The target is a bacterial glutaredoxin, a member of a family of small proteins that carry out thiol–disulfide exchange. The binder is modelled against a site made of several loops and the helices beside them.

Target sequence: MVVVEIYTRPGCGYCTHAKRLLSSKGIKFSEYDVYRNPERVSEMRRRTGGRTYPQLLINDKAMGGFDDLLKLEQSNLLLKLSG

Starting binder sequence: SLRDRIVDRVIARYADRFARAIRRGGYDAVSEVMDEVGDVILDAFEKYLSSPREVGAYADVVGIALLEVMEAAVRNGMPPDEALRRVKRRLRQ

The predicted pose of the binder on its target:
Amino acid sequence: MVVVEIYTRPGCGYCTHAKRLLSSKGIKFSEYDVYRNPERVSEMRRRTGGRTYPQLLINDKAMGGFDDLLKLEQSNLLLKLSG
Amino acid sequence: SLRDRIVDRVIARYADRFARAIRRGGYDAVSEVMDEVGDVILDAFEKYLSSPREVGAYADVVGIALLEVMEAAVRNGMPPDEALRRVKRRLRQ
């Protein structure tokens, strides 16, 4: 079972694009909106080291931001997460 | 409108940084500018809306419109004033 998590913020265009891409591949994910849950900002920074949005984790491993998600898609690695 | 005033403020303050980040071609650079822009958008809506869900929803509408229009404008060499008008037109639809 693959666990996909994404940290987002409102007003973030790439967060919208990331969610659309994951959904288009049939990948279920948990979204953590840091505006509605401010304590998740420090959680995100601790888990990922990233300060920009979005931030993606797969099975508790920080995978990076939107450009890293695109690299996974371009390498066909996202398909391994569906199903 | 409130959305129009927010767009005007964002373009006046961030248009040059947006253009430079997009021309560099790096998602990190654009993401950094968008995160700052997102804070401005949220702050502006918070003055008029009490629901975090509503504030977030309106901010997302403005944020995605800004990102998509500015990316297209820089790609096509569009002047900032024209890009601003297109964002406002998109938000009225």
């Amino acid at each position: 079972m693959v666990v996909v998590e994404i940290y987002t913020r409102p007003g973030c265009g790439y967060c919208t694009h990331a969610k659309r891409l994951l959904s288009s591949k049939g990948i279920k994910f948990s979204e953590y909106d840091v505006y509605r849950n401010p304590e998740r900002v420090s959680e995100m920074r601790r888990r990922t080291g990233g300060r920009t949005y979005p931030q993606l984790l797969i099975n508790d491993k920080a995978m990076g931001g939107f450009d890293d998600l695109l690299k996974l898609e371009q390498s066909n690695l996202l398909l391994k997460l569906s199903g | 409108s409130l959305r129009d005033r927010i767009v005007d403020r964002v373009i006046a303050r961030y248009a040059d940084r947006f253009a430079r980040a997009i021309r560099r071609g790096g998602y990190d650079a654009v993401s950094e500018v968008m995160d700052e822009v997102g804070d401005v958008i949220l702050d502006a809506f918070e003055k008029y809306l009490s629901s975090p869900r509503e504030v977030g929803a309106y901010a997302d509408v403005v944020g995605i419109a800004l990102l998509e229009v500015m990316e297209a404008a820089v790609r096509n060499g569009m002047p900032p004033d024209e890009a601003l008008r297109r964002v406002k037109r998109r938000l009225r639809q």

The target's loops supply R9, P10, G11, C12, Y35, R36, R51, T52 and Y53, and its helices supply G13, Y14, T16, H17, R20 and D67. The 93-residue minibinder meets this surface with its second and third helices. All structures and binding changes described here are computational predictions, with no measurement to confirm them. Each variant is compared with its parent, the best design up to that point.

## Variant 1: positions 39 and 64

With D to Y at position 39 and I to G at position 64, predicted binding is essentially unchanged. The binder loses a salt bridge to target R9 and packing against G13, T16 and H17. It adopts a different pose, with its Y39 against target T16 and its G64 hydrogen-bonded to target G11, backbone to backbone, which may offset those losses. Neither mutation is kept.

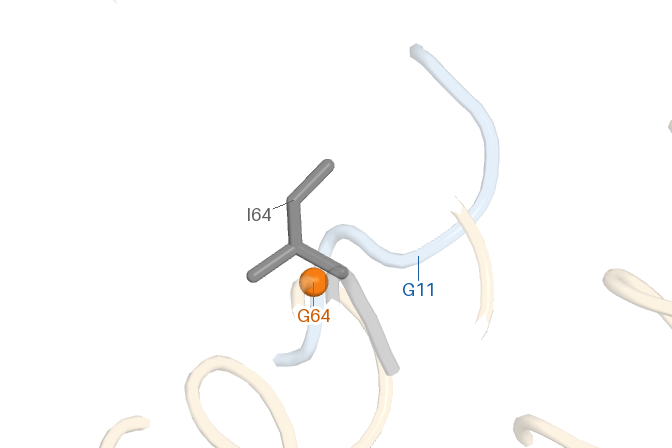
I to G at position 64 near target G11, with the old binder laid onto the new pose (old residue gray, new orange, target blue). These views use one predicted model apiece and draw its polar contacts as dashes; the text counts only contacts that most of the models share.

## Variant 2: position 68

Changing E to D at position 68 improves predicted binding. The glutamate, on helix 3, lies against target H17 and forms a salt bridge with R20, whereas aspartate hydrogen-bonds to H17. The shorter side chain probably places its carboxylate better for the histidine. This variant becomes the parent.

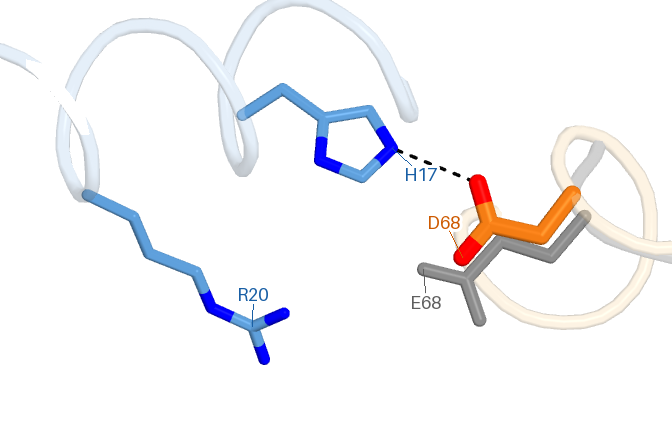
E to D at position 68, with target H17 and R20.

## Variant 3: positions 30 and 53

The combination of V to W at position 30 and R to D at position 53 is computed to be unfavorable. Tryptophan packs against target Y14 as valine does, and aspartate turns a like-charge pairing with target R36 into a salt bridge. Binder D35 also gains contacts with target T52 and Y53. These apparent gains do not explain the result, and the parent stands.

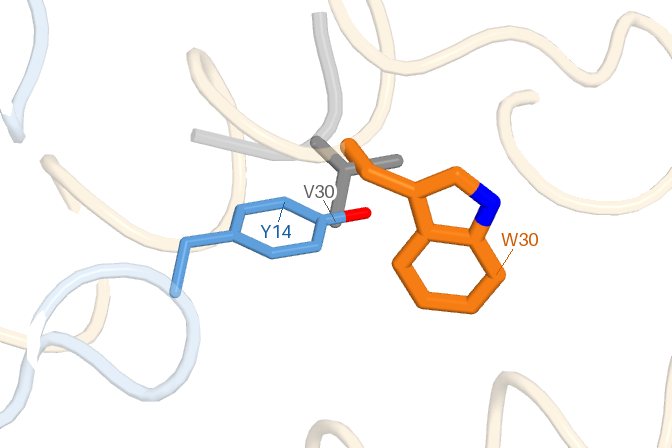
V to W at position 30, beside target Y14.

## Variant 4: positions 28 and 71

Predicted binding is reduced by D to L at position 28 with E to A at position 71. Leucine removes a negative charge near target D67 but only grazes T52. Alanine gives up the glutamate's hydrogen bond and packing with target Y14. That loss may outweigh the relief of repulsion, although the effects cannot be separated. Both mutations are dropped.

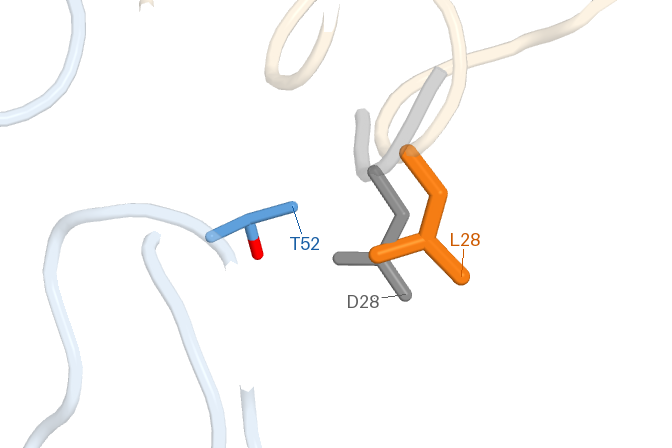
D to L at position 28, near target T52.

## Variant 5: positions 35 and 42

D to L at position 35 and L to G at position 42 greatly reduce predicted binding, and no reliable pose emerges. In the parent, which is retained, D35 makes a backbone hydrogen bond to target R9, and L42 covers target P10 and Y35. Glycine probably leaves those rings exposed and weakens helix 2, while leucine may suit the polar surroundings of position 35 poorly.

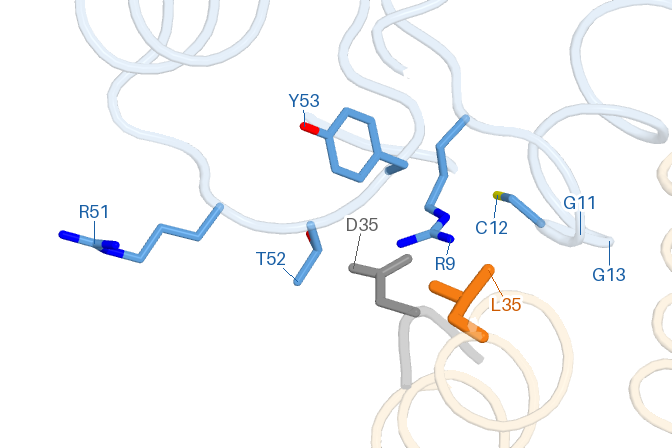
D to L at position 35, laid onto the parent's pose, with target residues including R9, T52 and Y53.

## Variant 6: positions 32 and 42

E to R at position 32, paired with L to E at position 42, is computed to be strongly unfavorable and is discarded. The binder cannot be placed with confidence. Since its E32 only brushes target T52, the likelier cause is a charge introduced against the largely nonpolar rings of target P10 and Y35.

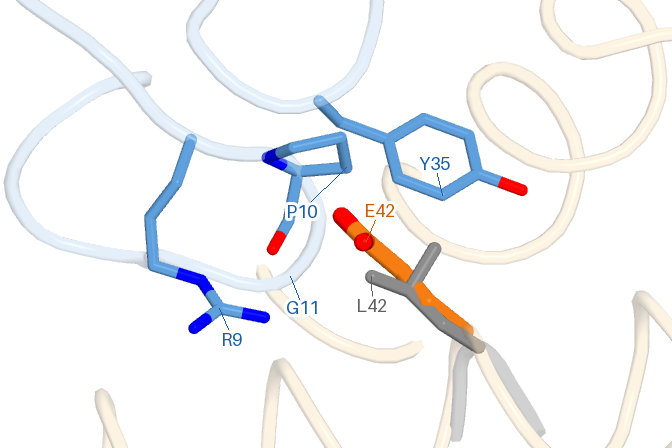
L to E at position 42, laid onto the parent's pose, with target R9, P10, G11 and Y35.

## Variant 7: position 56

G to A at position 56 leaves predicted binding about the same. The added methyl group on helix 3 turns marginal contact with target P10 and Y35 into packing. There appears to be room for it but little benefit, and glycine stays.

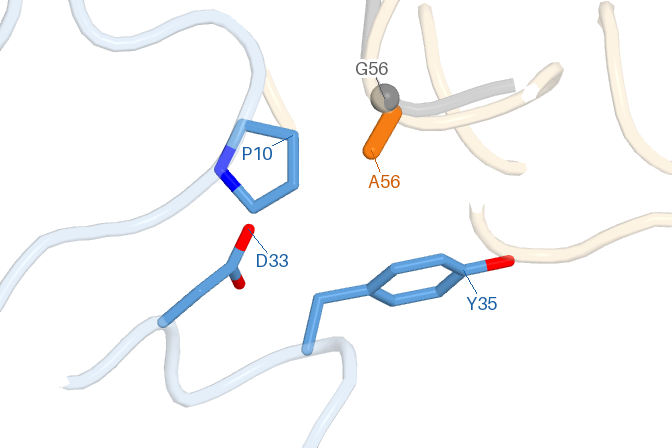
G to A at position 56, with target P10, D33 and Y35.

## Variant 8: positions 53 and 71

After R to E at position 53 and E to Q at position 71, predicted binding is effectively unchanged. Binder E53 forms a salt bridge with target R36, so reversing this charge again brings no evident gain. Binder Q71 loses packing against target Y14 but preserves the hydrogen bond, suggesting that a neutral amide can serve here. The parent is kept.

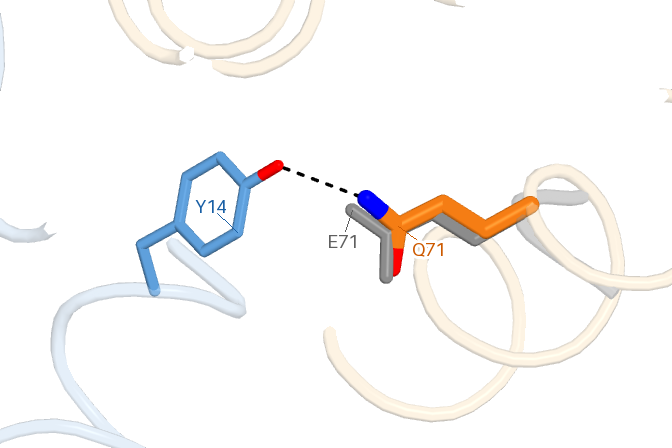
E to Q at position 71, beside target Y14.

## Variant 9: positions 31 and 67

Predicted binding is sharply reduced with S to K at position 31 and L to F at position 67. The pose shifts: position 31 leaves target T52 for faint contact with D33, and position 67 moves from target G13 and Y14 to P10 and Y35. Binder V30 also loses target Y14. The larger side chains may not fit the original arrangement, and neither is retained.

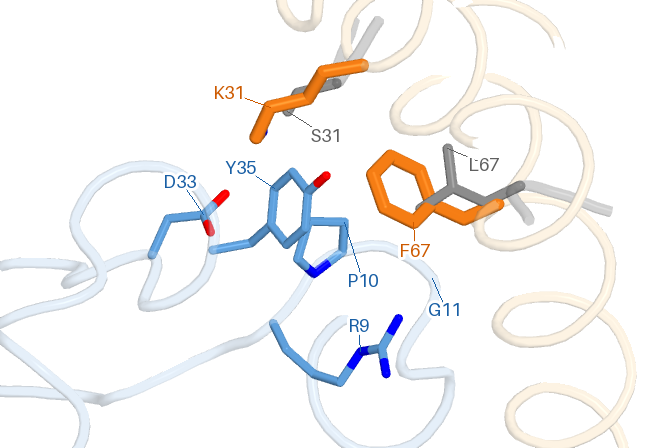
L to F at position 67 and S to K at position 31, with the old binder laid onto the new pose near target P10, D33 and Y35.

## Variant 10: positions 35 and 55

D to E at position 35 with V to L at position 55 is computed to be highly unfavorable, yielding no dependable pose. In the parent, these positions meet target R9 and Y35, respectively. Each mutation adds just one carbon, which suggests a tight fit at one or both sites. The parent stands.

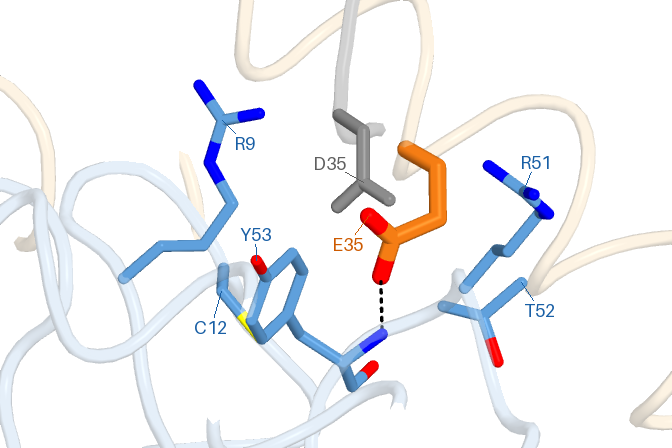
D to E at position 35, with target R9, C12, R51, T52 and Y53.

## Variant 11: positions 30 and 42

With V to Q at position 30 and L to I at position 42, predicted binding is improved. Glutamine keeps the packing against target Y14 and adds a hydrogen bond, suiting a residue that is both aromatic and polar. Isoleucine still covers target P10 and Y35. Elsewhere on helix 2, M34 reaches target Y14, D35 packs against target Y53 and hydrogen-bonds to its backbone, and D28 no longer sits close to target D67. Either mutation could be responsible, and both pass into the new parent.

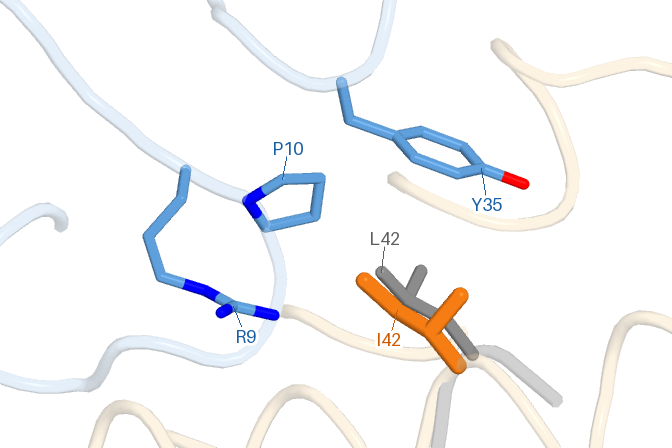
L to I at position 42, with target R9, P10 and Y35.

## Variant 12: positions 11 and 26

I to F at position 11 and G to D at position 26 are together computed to be favorable, and both are carried forward. Neither position, in helix 1 and a loop respectively, makes steady contact with the target before or after. Binder Y27 even loses packing against target Y14, F66 and L70. The contacts do not account for the gain, though an effect on the binder's own fold is possible.

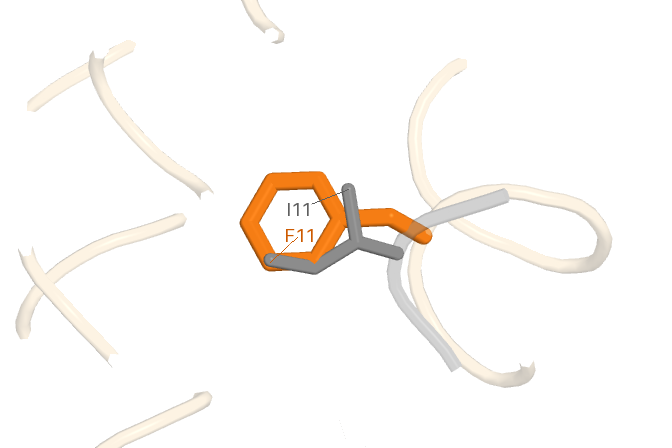
I to F at position 11, with no target residue close enough to show.

## Variant 13: position 64

Predicted binding is about unchanged by I to S at position 64. Isoleucine rests against target G13, T16 and H17, whereas serine only skims these residues and R20. This hydrophobic packing therefore seems to contribute little. The parent keeps isoleucine.

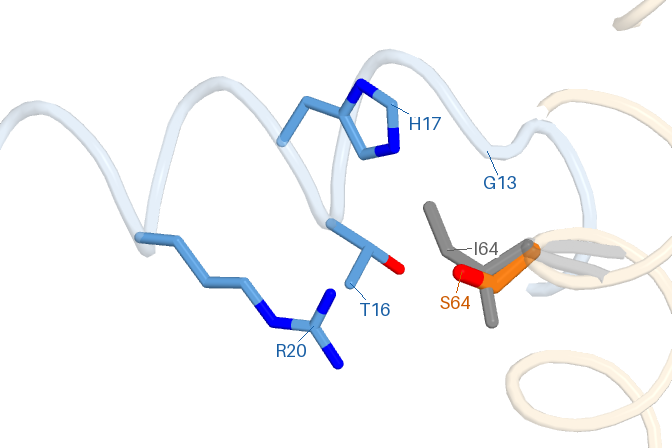
I to S at position 64, with target G13, T16, H17 and R20.

## Variant 14: positions 42 and 59

I to Q at position 42 with A to G at position 59 is computed to be roughly neutral. Glutamine maintains packing against target P10 and Y35 and hydrogen-bonds to R9, while glycine trades alanine's contact with target P10 for slight contact with G11. Other changes may balance out: binder V55 gains packing against target P10, for example, as binder E46 loses its packing against target Y35. The pair is not adopted.

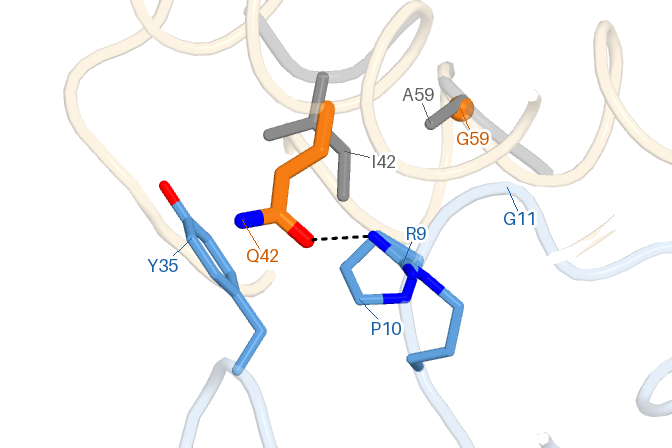
I to Q at position 42 and A to G at position 59, with target R9, P10, G11 and Y35.

## Variant 15: positions 59 and 68

A to S at position 59 and D to A at position 68 greatly reduce predicted binding. Serine makes only glancing contact with target P10 and G11, and the hydrogen bond from position 68 to target H17 disappears. Losing that bond, placing a hydroxyl beside the nonpolar proline, or both could be the cause. The parent is retained.

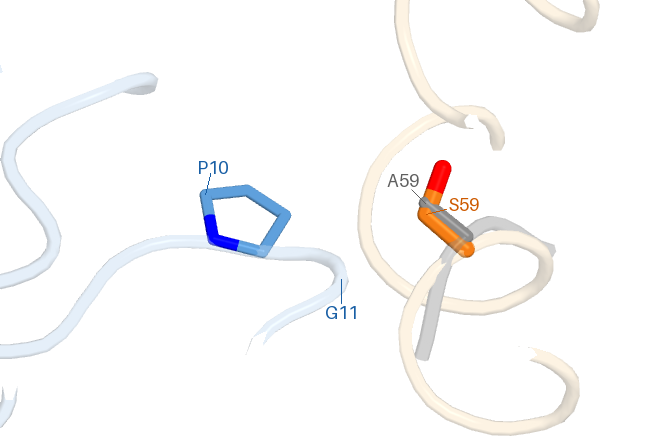
A to S at position 59, with target P10 and G11.

## Variant 16: position 59

On its own, A to Y at position 59 is computed to be strongly unfavorable, and the pose becomes uncertain. The alanine methyl sits directly against target P10, probably leaving no space for an aromatic ring. Alanine stays.

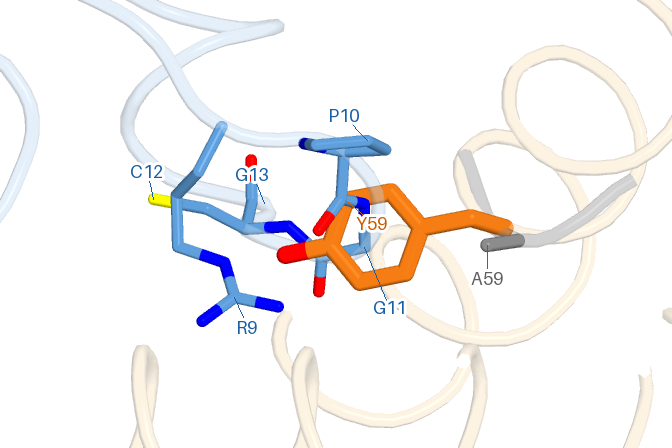
A to Y at position 59, laid onto the parent's pose, with target R9 through G13.

## Variant 17: positions 59 and 67

Predicted binding is greatly reduced by A to S at position 59 with L to N at position 67, and no trustworthy pose is found. Polar groups replace nonpolar ones against target P10 and against G13 and Y14, where shedding their bound water may be costly. Because the serine also occurs in variant 15, asparagine cannot be singled out. Neither mutation is kept.

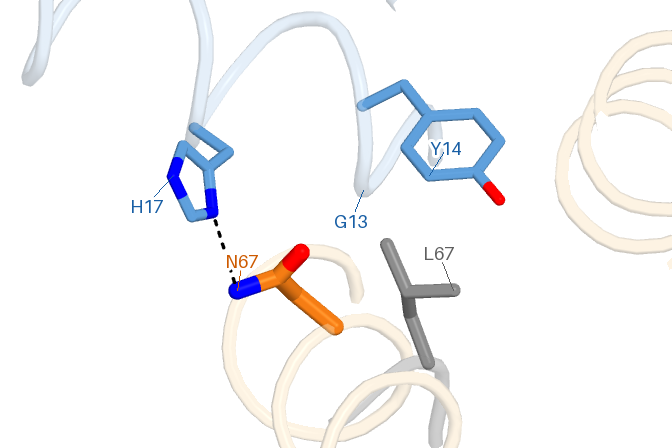
L to N at position 67, with target G13, Y14 and H17.

## The resulting design and the target's preferences

The best design is variant 12, whose predicted binding is much improved over the start and whose interface is modelled with confidence. It carries the new residues F11, D26, Q30, I42 and D68.

Final binder sequence: SLRDRIVDRVFARYADRFARAIRRGDYDAQSEVMDEVGDVIIDAFEKYLSSPREVGAYADVVGIALLDVMEAAVRNGMPPDEALRRVKRRLRQ

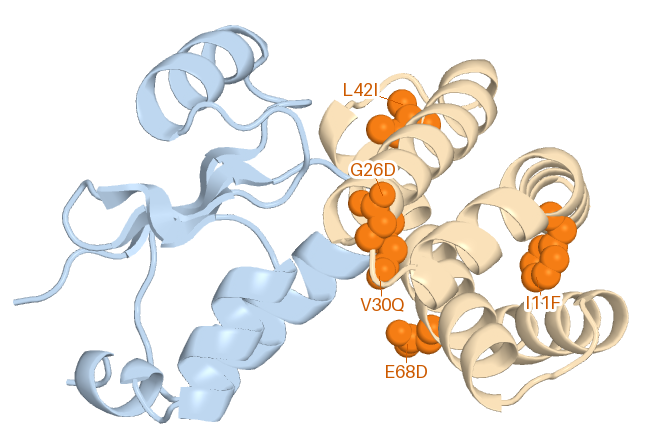
The final complex, with the target pale blue, the binder pale orange and side chains that differ from the start as orange spheres.

The predictions favor closely fitting, uncharged side chains over the target's P10, Y35, G13 and Y14. On the binder, these are alanine at 59, valine at 55, leucine at 67 and isoleucine or leucine at 42, with glutamine at 42 and glycine at 59 tolerated as a pair. Around them, the favored design places polar partners: Q30 for target Y14, D35 for target R9 and the Y53 backbone, and the short D68 for target H17. Binder D39, E46 and D60 also contact target R9, Y35 and G11, respectively, though none is tested alone.

The predictions argue most directly against bulk at position 59. On the less certain evidence of paired mutations, they also disfavor serine at 59, glycine or glutamate at 42, phenylalanine or asparagine at 67, alanine at 68, and leucine or glutamate at 35. They show no evident reward for a salt bridge to target R36 or for hydrophobic packing from binder positions 56 and 64.